# Minibinder design against a GIY-YIG catalytic domain-containing protein

The target was a bacterial GIY-YIG catalytic domain-containing protein.

Target sequence: MNATAGFHYVYILHSEAGEYFYVGLTDDLASRLARHNAGAVPHTARRRPWQIKTAVAFRDREQAALFEK

Starting binder: SEEVIRELKRLWREYIRSGGSSSILYKSILYLVEIALEPLAELEGLKPEVREIIEGIRNDEPFSRKELRLIMEDIMRR

Predicted complex (target, then binder):
């Protein structure tokens, strides 16, 4: 396990179909986006497809959680 | 928390002054609303529809451009 390589992301998703935004936190943007678009996240399933509009990377998960909150 | 709401108002004014075309300002507003959810939820006198939108975002619901506009317009009236 690589203890020094981790980033934590606060990301904004955009759904062009309905002009919707969703803000989330994840350590793996691609995996999390795939879950949103697979319909595995109930809150976002209705407005699929989603794309990442922007993301901000933090090395400190506490700071990422504070930023997202 | 009053400072975060004040900054939200300032960014919205700048965004409107830009003709609604600045994606950097719009992204900044999106992030700042997420930071300010608790102070926003505690505001008195919010329109019922705006309070409902804020509660939805607090419960991890997506929100629309129209909904963001409704929130900001209610805040700016104060």
């Amino acid at each position: 396990m690589n203890a020094t390589a981790g980033f934590h992301y606060v990301y904004i998703l955009h759904s062009e179909a309905g002009e919707y935004f969703y803000v989330g936190l994840t350590d793996d943007l691609a995996s999390r986006l795939a879950r949103h678009n697979a319909g595995a996240v109930p809150h976002t399933a209705r407005r699929r497809p989603w794309q990442i509009k922007t993301a901000v990377a933090f090395r400190d998960r506490e700071q990422a959680a504070l930023f997202e909150k | 928390s009053e400072e975060v709401i004040r900054e939200l108002k300032r960014l919205w004014r700048e965004y409107i002054r830009s003709g609604g075309s600045s994606s950097i300002l719009y992204k900044s507003i999106l992030y700042l609303v997420e930071i300010a959810l608790e102070p926003l939820a505690e505001l008195e006198g919010l329109k019922p529809e705006v309070r409902e939108i804020i509660e939805g975002i607090r419960n991890d619901e997506p929100f629309s451009r129209k909904e963001l506009r409704l929130i900001m317009e209610d805040i700016m009236r104060r």

All structures and binding effects described here were predicted by computer, and none was measured in a laboratory.

## Step 1: S22D

The starting design, which served as the baseline, had no reliable placement on the target, so its loop residue Ser22 had no known partner. With Asp there, predicted binding was about the same. The added carboxylate found no consistent contact.

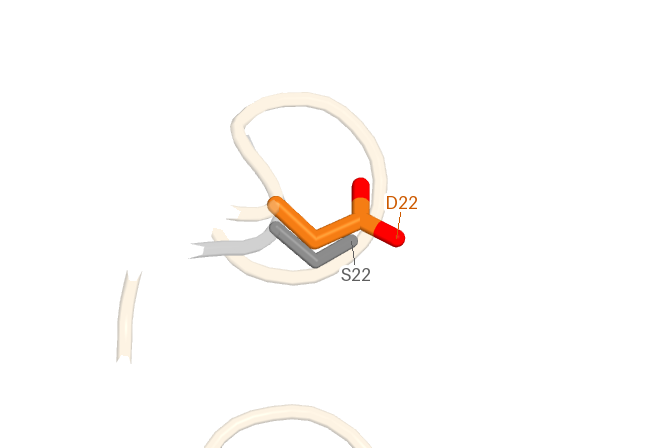
S22D, with no target residue near enough to draw; close-ups show the old side chain in gray, the new in orange and target residues in blue. Here and below, any dashes link polar atoms that lie close in one sampled model; the text follows the consensus of the predictions, so the two can differ.

## Step 2: S64Y

Ser64, another loop residue without defined contacts, became a bulky tyrosine. This gave a poorer predicted binder whose placement remained uncertain.

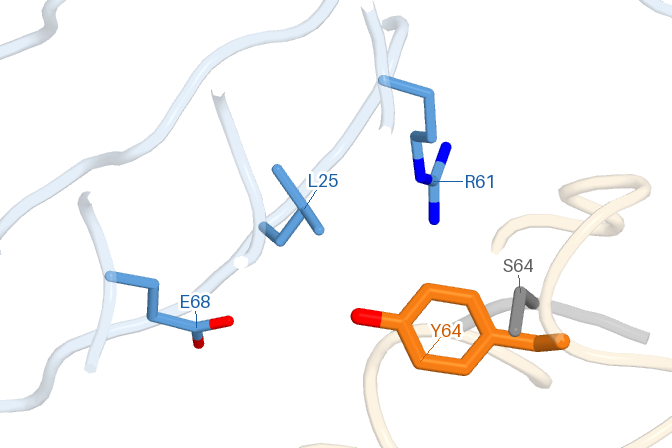
S64Y near target Leu25, Arg61 and Glu68, with the old binder overlaid on the new pose.

## Step 3: E61T

Threonine replaced the binder's Glu61, shortening a loop side chain with no known partner and removing its charge. The variant was a poorer predicted binder. No dependable pose emerged to explain why.

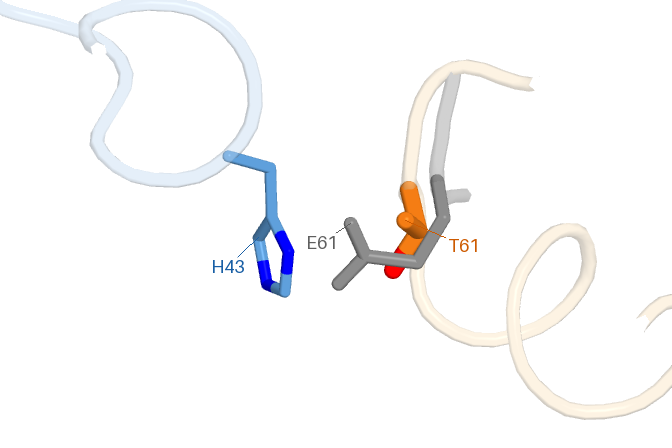
E61T with target His43.

## Step 4: E67N

In binder helix 4, Glu67, also lacking assigned contacts, became neutral asparagine. The result was a poorer predicted binder, still without a settled position.

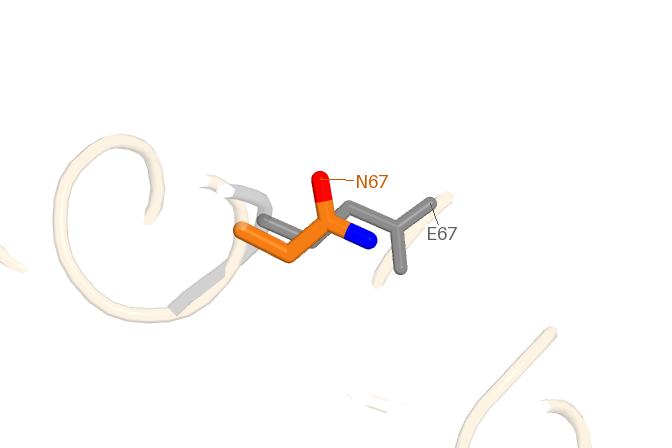
E67N, with the old binder overlaid on the new pose and no target residue within drawing range.

## Step 5: K27L+D60E+F63E

These changes removed a positive charge from helix 2, lengthened a loop acid and swapped a loop aromatic for another acid, all at sites without established contacts. Together they made a poorer predicted binder. Docking stayed ambiguous, and no single change could be blamed.

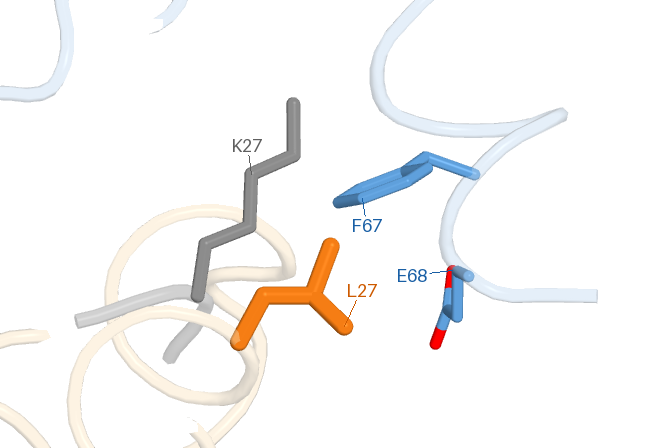
K27L near target Phe67 and Glu68, with the old binder overlaid on the new pose.

## Step 6: Y31I

Tyr31 in helix 2, with no defined partner, became the smaller, beta-branched isoleucine. The design was neither a better nor a poorer predicted binder, and its pose remained unresolved.

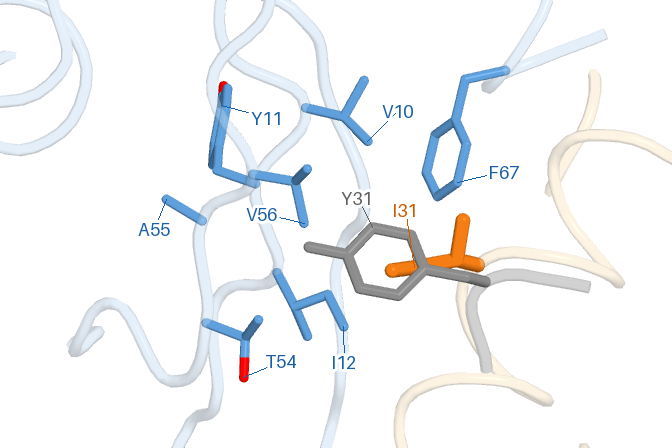
Y31I with target residues including Val10, Ile12, Val56 and Phe67.

## Step 7: L30F

The neighboring Leu30, whose contacts were likewise unknown, was enlarged to phenylalanine. A poorer predicted binder resulted, with no trustworthy interface to interpret.

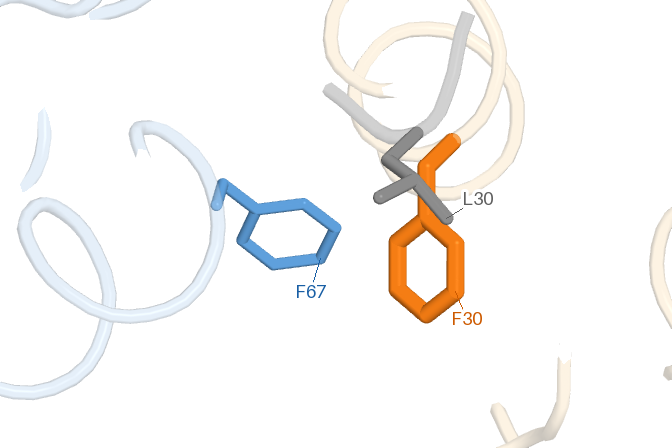
L30F near target Phe67, with the old binder overlaid on the new pose.

## Step 8: K27H+F63L+S64H

Histidines replaced Lys27 in helix 2 and Ser64 in the loop, while Phe63 became leucine; none had assigned partners. This combination was a poorer predicted binder. The models again failed to place it convincingly.

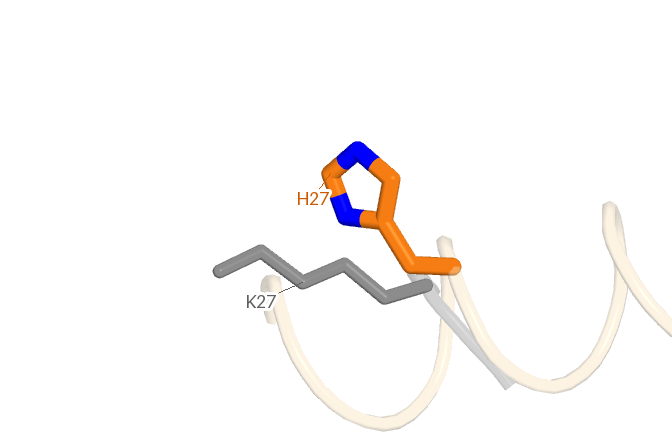
K27H, with the old binder overlaid on the new pose and no target residue close enough to show.

## Step 9: L30R+I35Q+E61Y

The hydrophobic Leu30 and Ile35 of helix 2 became polar, and loop residue Glu61 became aromatic, all without known contacts beforehand. The outcome was a poorer predicted binder. Losing nonpolar surface may have hurt, but the uncertain pose and simultaneous changes left the cause open.

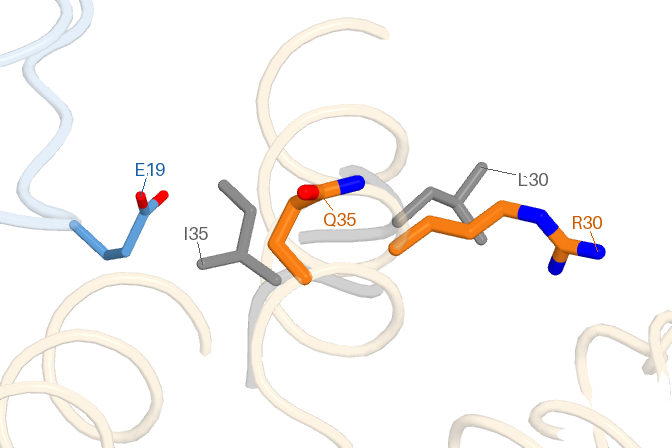
I35Q and L30R with target Glu19, the old binder overlaid on the new pose.

## Step 10: Y31L

Tyr31, still without a defined partner, was replaced by leucine. This produced a far better predicted binder and became the baseline.

Leu31 itself held no consistent target contact, so contacts did not explain the gain. Since isoleucine had made little difference, removing the ring was apparently insufficient. Leucine branches farther from the backbone and suits helices better, which may have helped helix 2 settle against the target.

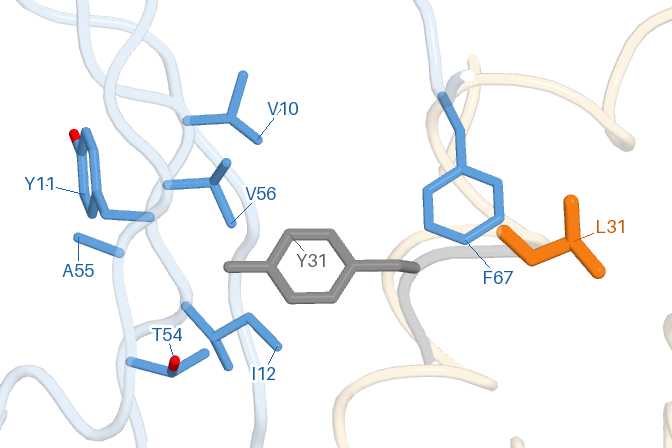
Y31L with target residues including Val10, Ile12, Val56 and Phe67.

## Step 11: K27T

Lys27, one helical turn from Leu31, made no lasting target contact. Threonine there gave a better predicted binder, and the change was carried forward.

Thr27 hydrogen-bonded to target Lys53 and packed against Thr54, both strand residues. The pose shifted: binder Tyr26 left target Ile12, Lys53 and Thr54 for Phe21, while binder Leu30 gained Phe21 and Lys53. A short, neutral hydroxyl side chain probably suited the neighborhood of Lys53 better than another positive charge.

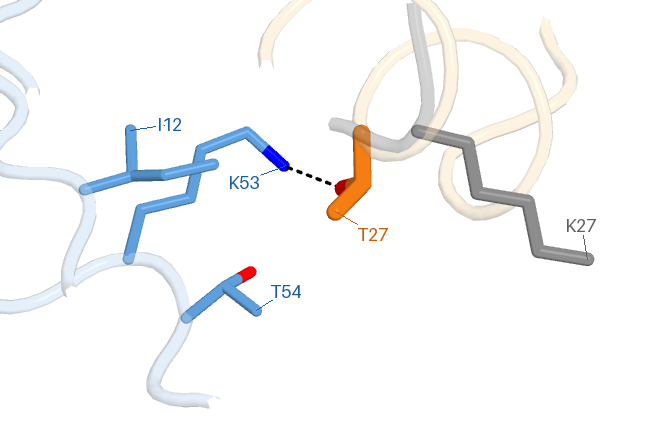
K27T with target Ile12, Lys53 and Thr54.

## Step 12: E34V

Glu34 in helix 2, which rested against target Val23, became valine. The variant was a far poorer predicted binder.

Val34 touched target Ile12, Val23 and Phe67, and binder Leu31 and Phe63 picked up Val56 and Val23, respectively. However, Leu31 lost target Phe67, binder Asp60 lost its salt bridge to Lys69, and binder Glu61 stopped packing against His43. The short, branched side chain may have drawn the helix into a fit that compromised the loop, outweighing the extra hydrophobic contact.

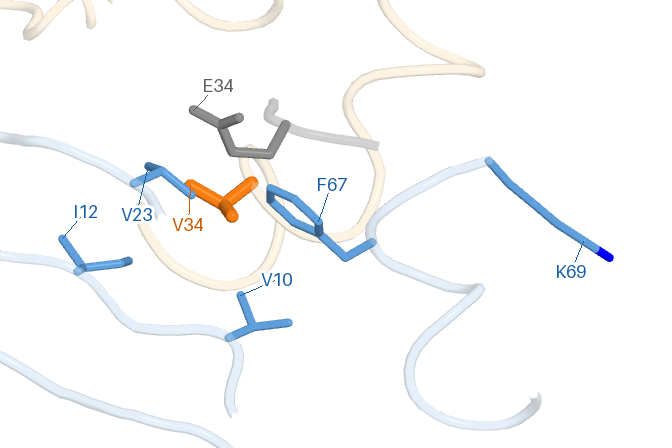
E34V with target Val10, Ile12, Val23, Phe67 and Lys69.

## Step 13: Y26M

Tyr26 in helix 2 lay against target Phe21 and was changed to methionine. Predicted binding was essentially level, so the baseline kept tyrosine.

Met26 only grazed Phe21 and Lys53. Meanwhile, binder Ser23 gained backbone and side-chain hydrogen bonds to Lys53, and binder Thr27 gained one to Thr54. These may have offset the lost aromatic packing.

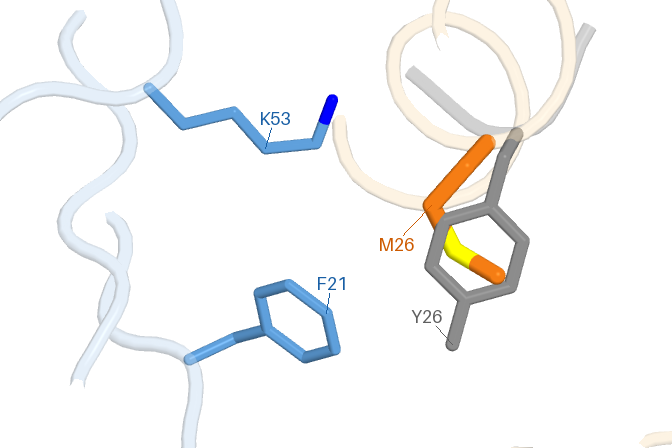
Y26M with target Phe21 and Lys53.

## Step 14: P62F

Phenylalanine replaced loop residue Pro62, which nestled among target Tyr22, His43, Thr44 and Trp50. This made a far poorer predicted binder, and a reliable pose was lost. Proline probably both fitted this aromatic-lined site and stiffened the loop, whereas phenylalanine added bulk and released the backbone.

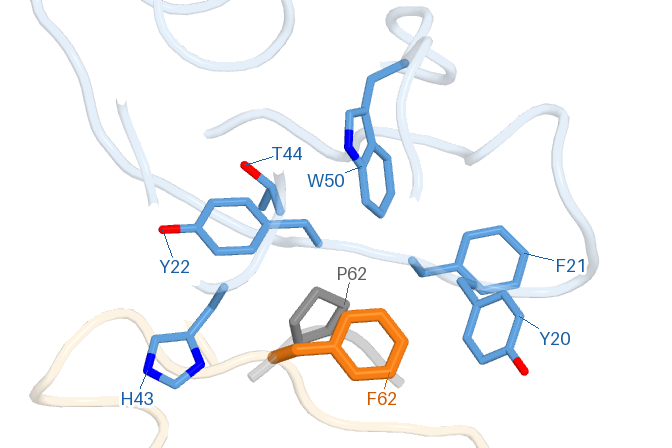
P62F with target residues including Tyr22, His43, Thr44 and Trp50.

## Step 15: L30F

This change was tried again, now with Leu30 packed against target Ile12, Phe21 and Lys53. The design was a far poorer predicted binder and could no longer be placed with confidence. The rigid ring was probably too large for the space between helix 2 and the target's strands.

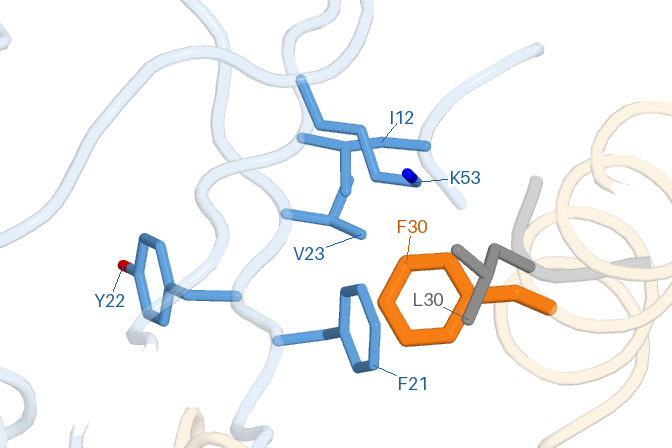
L30F with target residues including Ile12, Phe21 and Lys53.

## Step 16: L30I+E34M+L43I

In helix 2, Leu30 touched target Ile12, Phe21 and Lys53, and Glu34 touched Val23; the loop residue Leu43 had no persistent contact. Changing them to isoleucine, methionine and isoleucine yielded a better predicted binder, which became the baseline.

Ile30 kept Ile12 and Phe21 but released Lys53, which gained a hydrogen bond from binder Ser23. Met34 packed against Val23 and Lys69, while Ile43 stayed out of steady contact. Unlike valine, the long, flexible methionine may have supplied nonpolar packing without disturbing the loop, although no change could be credited alone.

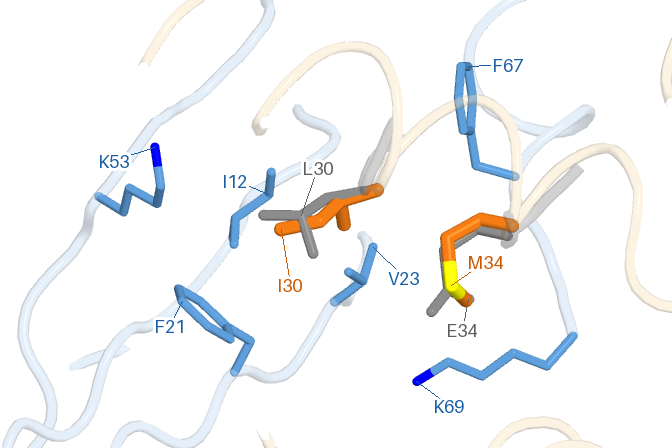
L30I and E34M with target Ile12, Phe21, Val23, Lys53, Phe67 and Lys69.

## Step 17: E61K

The binder's Glu61 both hydrogen-bonded to and packed against target His43. Reversing its charge with lysine gave a comparable predicted binder, and the baseline was retained.

Lys61 kept the packing without the hydrogen bond, and binder Asp60 gained packing against Lys69. Because threonine had fared worse in the starting design, side-chain length may have mattered more than charge, though the backgrounds differed.

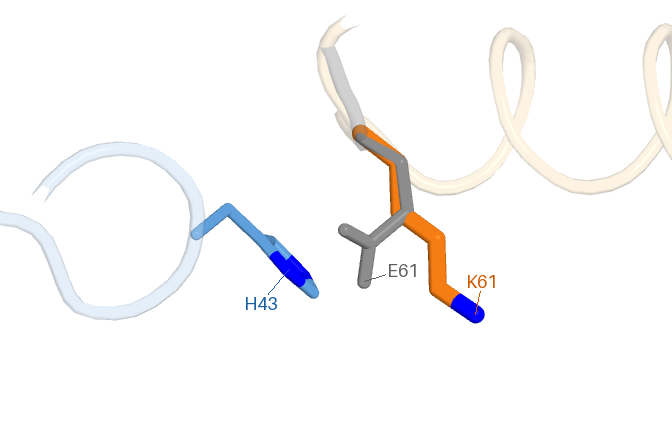
E61K with target His43.

## The final design and what the target favored

The best design came from step 16 and carried K27T+L30I+Y31L+E34M+L43I. It was a far better predicted binder than the start, with a confidently modelled interface.

Final binder: SEEVIRELKRLWREYIRSGGSSSILYTSIILLVMIALEPLAEIEGLKPEVREIIEGIRNDEPFSRKELRLIMEDIMRR

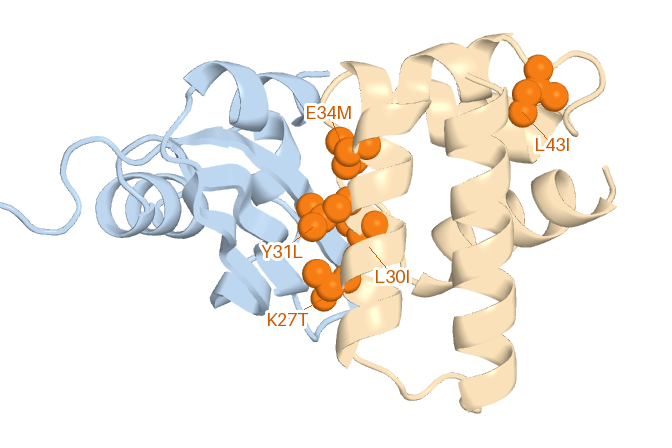
The final complex, with the target pale blue, the binder pale orange and side chains differing from the start as orange spheres.

The predictions favored a binder helix presenting medium-sized aliphatic side chains to the target's hydrophobic face: Ile30 on Ile12 and Phe21, Leu31 on Ile12 and Phe67, Met34 on Val23 and Lys69, and Ile35 on Phe67. Beside these, the binder's small polar Ser23 and Thr27 hydrogen-bonded to target Lys53, and its Tyr26 covered Phe21.

The other anchor was the binder's loop, centered on a compact Pro62 among target Tyr22, His43, Thr44 and Trp50. Binder Asp60 hydrogen-bonded to Tyr22 and formed a salt bridge with Lys69, while Glu61 and the backbone of Asn59 engaged His43. Binder Phe63 and Arg65 made backbone-to-backbone hydrogen bonds with target Phe21 and Glu19, reinforced by Phe63 packing and an Arg65 salt bridge, and binder Ser64 rested on Tyr20. Most of these contacts were never tested singly.

Binder positions 26 and 61 tolerated methionine and lysine, respectively. The predictions disfavored phenylalanine at 30 or 62 and valine at 34, and preferred leucine to tyrosine or isoleucine at 31 and threonine to lysine at 27. Overall, they favored helix packing that left the loop's contacts intact.